The target was the carboxypeptidase regulatory-like domain-containing protein from Psychroflexus.

Target sequence: MKKLAFILLSLAFISCGNDSNLLDGKVTNASGAPVENVLVQVMGTDLNSTTDAKGEFRINTKNRGDELILTHPDYQMSRIDIGDNSEISIELKEKKSQEQQK

Starting antibody Fv, numbered sequentially along each chain: VH: EVQLVESGGGLVQPGRSLRLSCTASGFDFDEYAMSWVRQAPGKGLEWVAEIRDEGNNYHTEYAESVKGRFTISRDDSKSIVYLQMNSLRTEDTALYYCTRSQITLLQDRGIYVDSIDVWGKGTTVTVSS VL: DIQMTQSPSSVSASVGDRVTITCRASQSIYIDLNWYQQKPGKAPKLLIYAASYLHSGVPSRFSGSGSGTDFTLTISSLQPEDFASYFCQQIRRKPWTFGGGTKVEME

This is the structural model for those sequences.
Amino acid sequence: MKKLAFILLSLAFISCGNDSNLLDGKVTNASGAPVENVLVQVMGTDLNSTTDAKGEFRINTKNRGDELILTHPDYQMSRIDIGDNSEISIELKEKKSQEQQK
Amino acid sequence: EVQLVESGGGLVQPGRSLRLSCTASGFDFDEYAMSWVRQAPGKGLEWVAEIRDEGNNYHTEYAESVKGRFTISRDDSKSIVYLQMNSLRTEDTALYYCTRSQITLLQDRGIYVDSIDVWGKGTTVTVSS
Amino acid sequence: DIQMTQSPSSVSASVGDRVTITCRASQSIYIDLNWYQQKPGKAPKLLIYAASYLHSGVPSRFSGSGSGTDFTLTISSLQPEDFASYFCQQIRRKPWTFGGGTKVEME
């Protein structure tokens, strides 16, 4: 028990370095419905994830940026500060009617 | 035809206030984050503040040197960005540029990047006793 | 904050010369670096974004390279309109920070 706990603490210490920082999130529209196929990306990096049918995503940011950018063909681009959060909720706004017509 | 035109600069004493305005034209102003960048005489460029679009809840950020003294705001109906500068100091003396942020997709890498693709001509603020 | 060290601070050059300007970041910024040109009495203009991508309308004699901490702007054959100051900017983390600038002036 004590030896196993020490080993687990050591492995957690090693694995908690610069290479891992998991962030969970959920994306909805103004009606509260989940939005699938949203590209979630750490700004200025190639780190990304995509929302599932429940509007949920998990992204390893690797502590390589301060912002997420969320894009979808039907919604306005969204910029979200990551901060110290391990879990976030995001509402996307539909594209304006002038963008849909033009 | 995309233009940013600043106004409201002038000579003021330390401790006083000044409000800068930036009138935007030629683009869908309400879709862009806007910033102020300043350039002290004979010096480099310093980012001052950013305000994001309505879709991003008008989120604001400030350089540490101005936090608590300056307030960035916008009026999308008039296409104007403001910088309210309170408690001015001599080190705030600079040419102040209004700027537009452009987020670009690098299609070959699948990466979004940011840049300042439009600059105004600037308005001069001189803080002197 | 991420510090940007730009060198040289000035360079004297003639039309036709190859000019190289360097910018170094105090920590890795991947490719999150922009280059701007500023002529006297004028606003800066975007030249290069994401280290190496030319902004629309920028002549092909301008090129950018680098990633991580070390970046280079090159003018392959200097033209009369290229006498100006040049600035790098990192956009990896707020606050955005600029290099101190390089003045390219006629010899």

All structures and outcomes here were computed, and none was tested by experiment.

The first mutant carried heavy I111->D in CDR-H3, where the isoleucine had rested against target loop residues G44, T45 and D46. It was predicted to impair binding severely. The antibody could no longer be placed reliably on the target. Aspartate probably cost a nonpolar contact while bringing a negative charge near target D46.

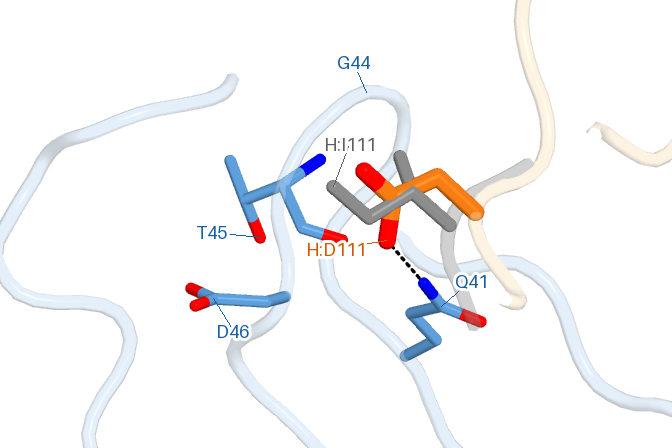
Heavy I111->D beside target Q41, G44, T45 and D46, with the old side chain gray, the new one orange and target residues blue. The close-ups each come from a single predicted structure, whose polar contacts are dashed; the text goes by what most predictions agree on, which may be fewer bonds.

Heavy N57->S shortened a CDR-H2 residue that only grazed target K93. Predicted binding was greatly impaired. No dependable bound arrangement emerged, and so faint an original contact did not explain the loss.

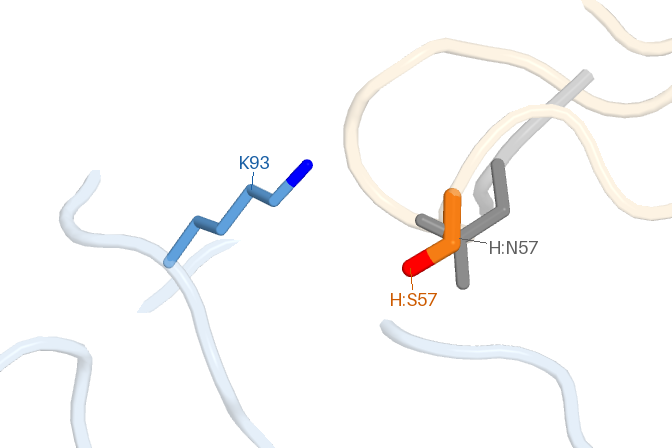
Heavy N57->S near target K93.

The next mutant paired heavy H59->Y with heavy I111->L. The histidine had lain against target D81 and hydrogen-bonded to it, while the isoleucine covered target G44 to D46. Together the mutations were predicted to impair binding sharply, leaving the starting design as the incumbent, the best so far. The modelled complex was too uncertain to read. Either the larger ring or leucine's different branching could have spoiled the fit.

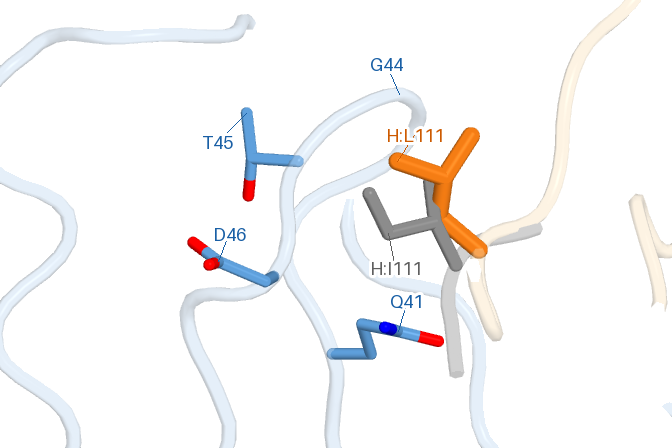
Heavy I111->L with target Q41, G44, T45 and D46.

Heavy R52->L and heavy G55->A came together in CDR-H2. The arginine had formed salt bridges with target E67 and D81 but also pressed against the like-charged target R79; the glycine had just brushed target Q76 and K93. This pair was predicted to improve binding and became the incumbent. Leucine kept the contact with target R79, and alanine settled against target Q76. The backbone of heavy Y112 gained a hydrogen bond to target Q41, while heavy H59 lost its bond to target D81. Relief of charge repulsion plausibly outweighed the lost salt bridges, though the alanine may also have contributed.

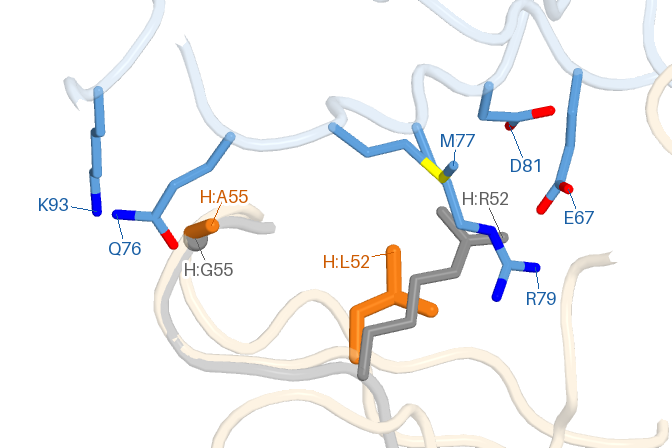
Heavy R52->L and G55->A among target E67, Q76, R79, D81 and K93.

Heavy R109->K exchanged one positive residue for another at a CDR-H3 position with no stable target contact. Predicted binding was essentially unchanged, so the incumbent stayed. Lysine made no lasting contact either, which probably explained the indifference.

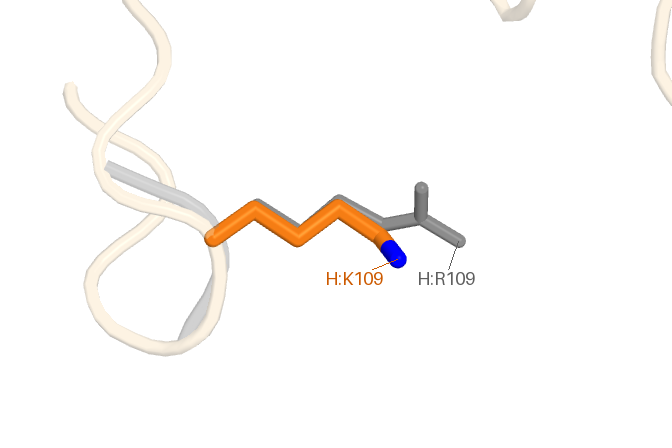
Heavy R109->K, with no target residue near enough to show.

Heavy N56->S altered a residue that lay against target S78 and R79 and hydrogen-bonded to the latter's backbone. The mutation was predicted to improve binding and was carried forward. Serine preserved both interactions with target R79, and the neighbouring heavy A55 gained a backbone hydrogen bond to target S78. Heavy H59 now touched target D81 and light R93 touched target G65, although hydrogen bonds from heavy N57 to target K93 and heavy Y112 to target Q41 disappeared. The smaller side chain may have let CDR-H2 sit more comfortably along the target strand.

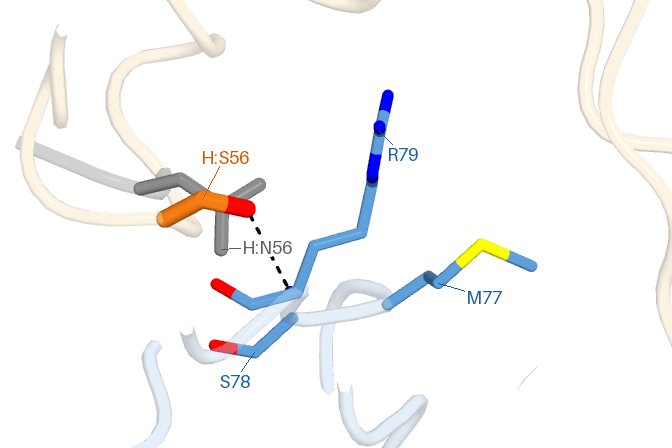
Heavy N56->S alongside target M77, S78 and R79.

Heavy R109->K was then tried on this new incumbent, where the arginine still had no steady partner on the target. It made no appreciable difference to predicted binding and was not kept. The lysine again stayed out of the interface.

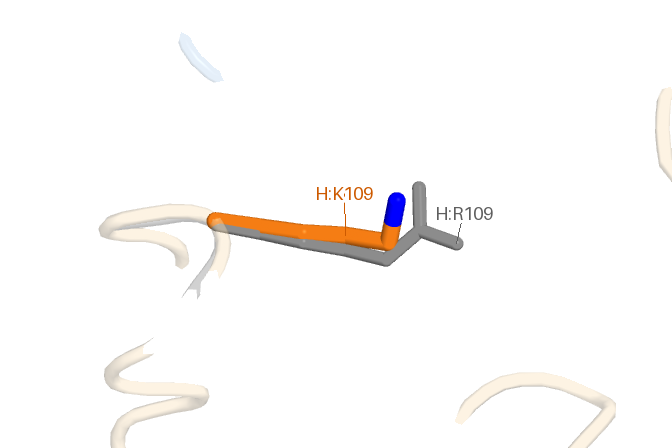
Heavy R109->K, without any target residue in drawing range.

A triple mutant combined heavy S101->Y, light R92->K and light K94->L. The serine had scarcely reached target R79, and the arginine had leaned on target R64 and bonded to its backbone. The lysine had formed salt bridges with target E67 and D81, plus a backbone hydrogen bond to target D66. The combination was predicted to impair binding. Tyrosine added little contact and light K92 still held target R64, but light L94 kept only its backbone bond. Heavy E50 also lost its salt bridge to target R79. The missing charge pairs were a likely cause, although no mutation was isolated.

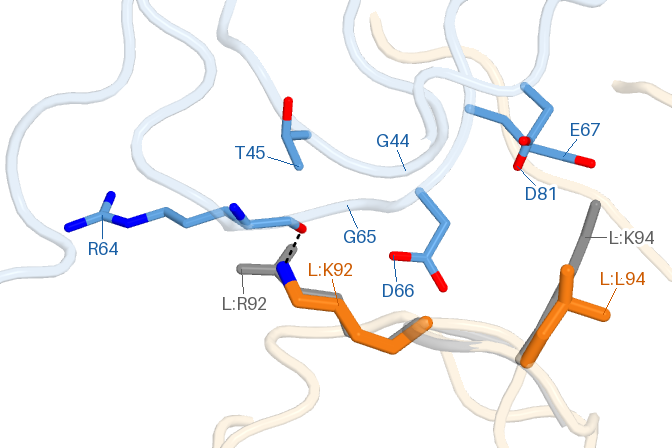
Light R92->K and K94->L near target R64, D66, E67 and D81.

Heavy L52->D put an acid where leucine had rested on target R79. Binding was predicted to be impaired, even though aspartate formed a salt bridge with that arginine. Heavy D114 now lay near the like-charged target E67, and light R93 lost its contact with target G65. With heavy E50 and target E67 and D81 already in the area, another negative charge may have cost more than the bridge repaid.

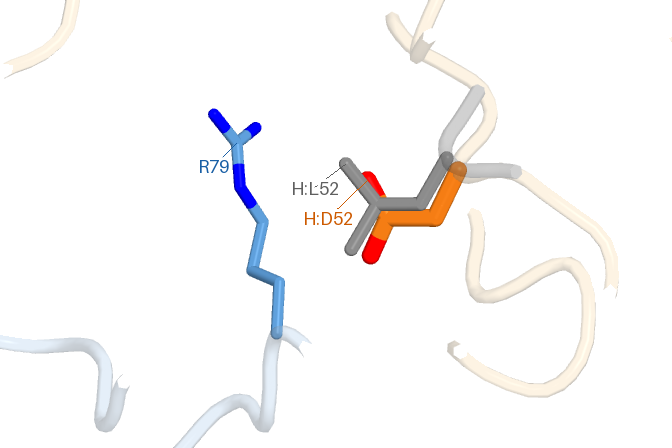
Heavy L52->D next to target R79.

Another mutant joined heavy I103->V with light Y30->G and light D32->N. The isoleucine had contacted target M43, M77 and R79; the tyrosine had skimmed target G44, and the aspartate had sat against it. Predicted binding improved, and all three mutations entered the incumbent. Valine kept the same partners, glycine made no steady contact, and asparagine added a hydrogen bond to the backbone of target G44. Heavy Y112 also regained its bond to target Q41. An amide can donate a hydrogen bond to a backbone carbonyl whereas a carboxylate cannot, which offered one plausible explanation for the joint gain.

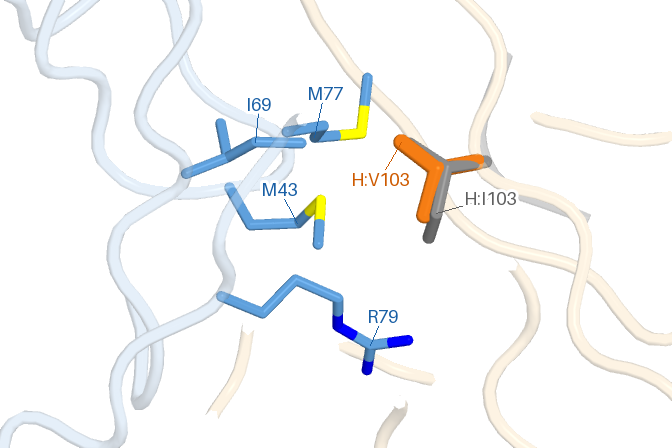
Heavy I103->V with target M43, I69, M77 and R79.

Heavy S101->G and heavy Y112->V both trimmed CDR-H3. The serine had been at the fringe of target R79, whereas the tyrosine had spread over target I69, T71 and M77, its backbone bonding to target Q41 and G44. This mutant was predicted to impair binding. Glycine had no stable contact. Valine touched target M43 and I69 and kept the G44 bond, but lost target T71, M77 and the Q41 bond. It was probably too small to replace the ring, though added flexibility from glycine could also have mattered.

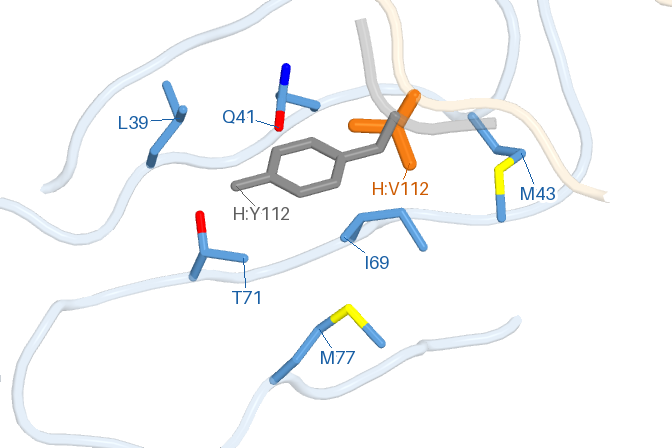
Heavy Y112->V among target Q41, M43, I69, T71 and M77.

Next came heavy D30->Y, heavy I111->Q and light R93->Y. The aspartate had formed a salt bridge with target K96, the isoleucine had covered target G44 to D46, and the arginine had paired with target D66 while bonding to the backbone of target N63. The prediction was impaired binding. Heavy Y30 touched target K96 and hydrogen-bonded to target Q101, heavy Q111 touched target T45 and bonded to the G44 backbone, and light Y93 lay on target R64. These contacts apparently failed to make up for the lost salt bridges and nonpolar packing.

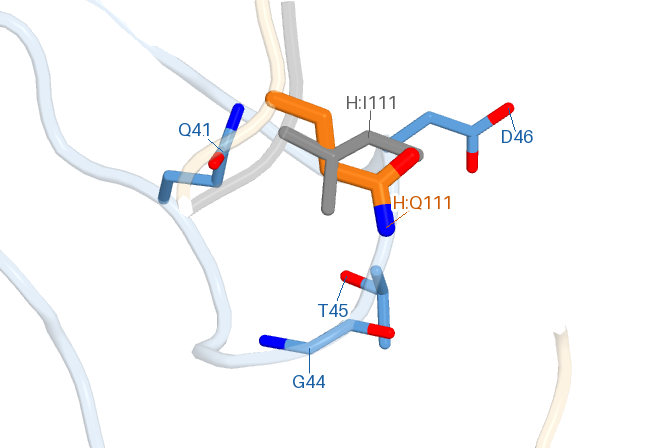
Heavy I111->Q beside target Q41, G44, T45 and D46.

Heavy V103->I restored the original residue where valine contacted target M43, M77 and R79. Predicted binding stayed about level, and valine was retained. Isoleucine reached the same partners, although light K94 lost its packing on target E67 and its bridge to target D81. This reversal suggested that the earlier gain had come mainly from light Y30->G, light D32->N or both.

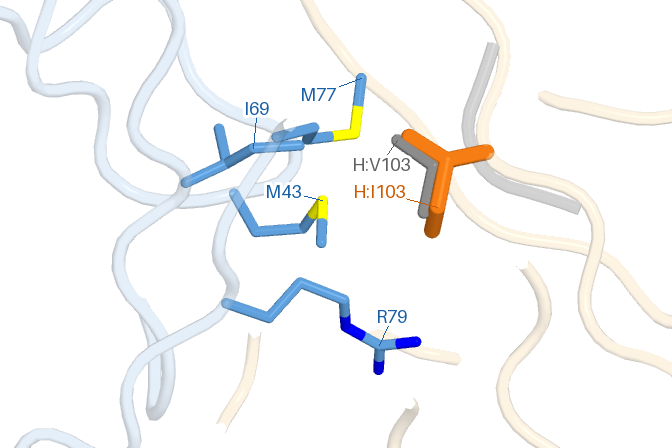
Heavy V103->I with target M43, I69, M77 and R79.

Heavy E31->Y, S56->K and I111->S were introduced together. The glutamate had been near the like-charged target E99, the serine had bonded to the backbone of target R79, and the isoleucine had lain across target G44 to D46. The mutant was predicted to impair binding drastically, and its placement was too doubtful to assign contacts. A lysine beside target R79 and a shrunken side chain at heavy position 111 were both plausible causes.

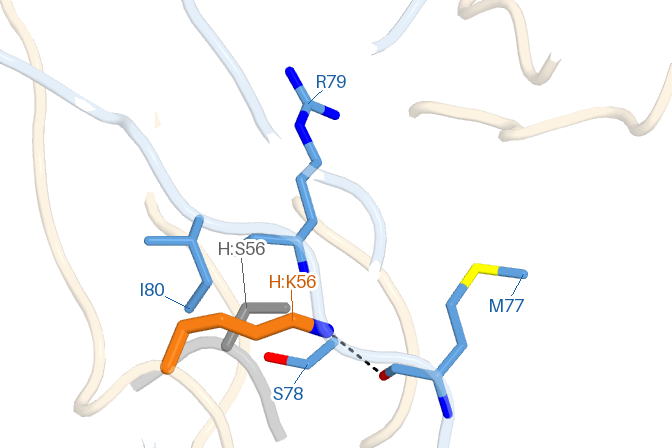
Heavy S56->K alongside target M77, S78, R79 and I80.

Heavy I111->H changed only the residue covering target G44, T45 and D46. It was predicted to impair binding. Histidine touched the same stretch and even bonded to the backbone of target T45, but heavy E50 lost its bridge to target R79, heavy V103 its contact with target M77, and heavy Y112 its bond to target Q41. Isoleucine's particular shape may therefore have helped to seat the surrounding interface.

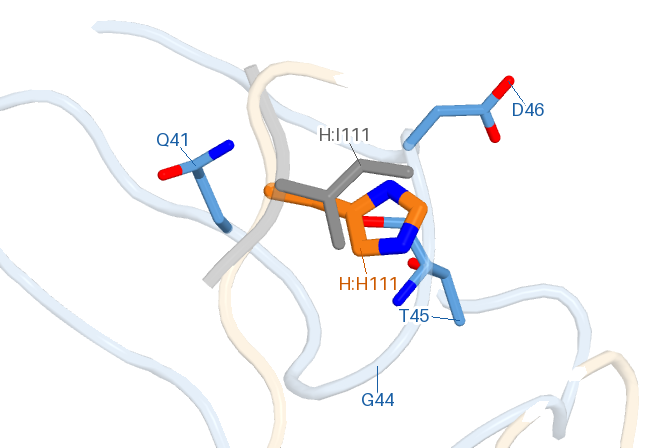
Heavy I111->H near target Q41, G44, T45 and D46.

Heavy Y112->I replaced the ring lying over target I69, T71 and M77 with a branched aliphatic group. Modelled binding was impaired. Isoleucine contacted target Q41 and I69 and kept the backbone bond with target G44, but gave up target T71, M77 and the Q41 bond. As with valine, hydrophobicity without tyrosine's reach seemed insufficient.

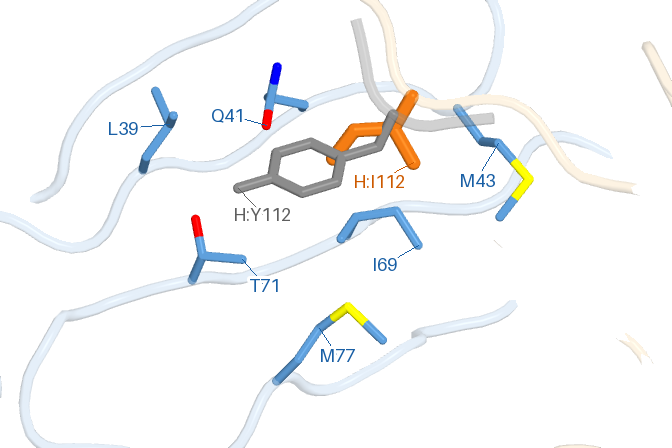
Heavy Y112->I among target Q41, M43, I69, T71 and M77.

Heavy I111->R was combined with light K94->Y, changing the residue over target G44 to D46 and the one bridging target E67 and D81. A large impairment of binding was predicted. Arginine touched only target T45. Tyrosine kept the backbone bond to target D66 and both touched and hydrogen-bonded to target E67, but could form no salt bridges. The losses of loop coverage and charge pairing probably compounded each other.

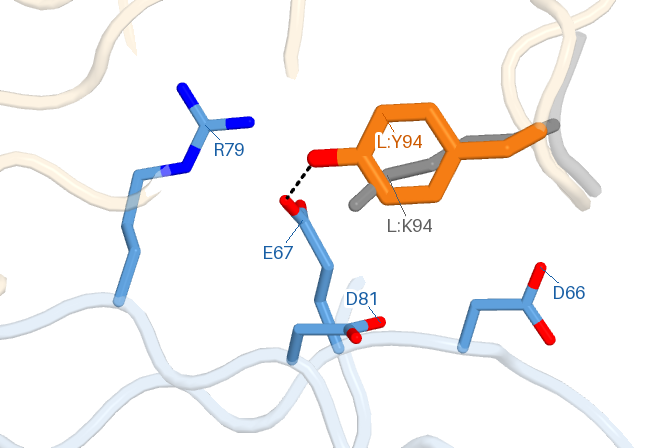
Light K94->Y with target D66, E67, R79 and D81.

The best design overall thus carried heavy R52->L, G55->A, N56->S and I103->V, with light Y30->G and D32->N. Together these were predicted to improve binding greatly over the start, and the interface was modelled with confidence.

Final sequence: VH: EVQLVESGGGLVQPGRSLRLSCTASGFDFDEYAMSWVRQAPGKGLEWVAEILDEASNYHTEYAESVKGRFTISRDDSKSIVYLQMNSLRTEDTALYYCTRSQVTLLQDRGIYVDSIDVWGKGTTVTVSS VL: DIQMTQSPSSVSASVGDRVTITCRASQSIGINLNWYQQKPGKAPKLLIYAASYLHSGVPSRFSGSGSGTDFTLTISSLQPEDFASYFCQQIRRKPWTFGGGTKVEME

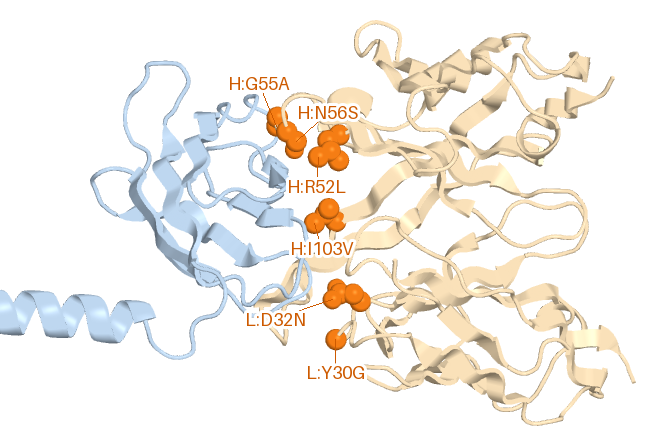
The whole final complex, with the target pale blue, the binder pale orange and side chains that differ from the start as orange spheres.

For this target, the predictions favored a CDR-H3 with isoleucine at heavy 111 over target G44 to D46 and tyrosine at heavy 112 across target I69, T71 and M77. Either valine or isoleucine served at heavy 103. Around target R79, they favored salt bridges from heavy E50 and D114, a nonpolar leucine at heavy 52, and small residues at heavy 55 and 56 hydrogen-bonding to the target strand. The preferred light chain combined glycine at 30 with a neutral hydrogen-bond donor at 32 facing target G44, and kept positive side chains at 93 and 94 for target D66, E67 and D81. Heavy D30 remained paired with target K96.

The predictions argued against a charge at heavy 52, against replacing heavy I111 or shrinking heavy Y112, and against combinations that removed the light chain's salt bridges. They also favored keeping heavy N57, for reasons its contacts did not reveal. A new hydrogen bond or salt bridge did not by itself ensure better predicted binding.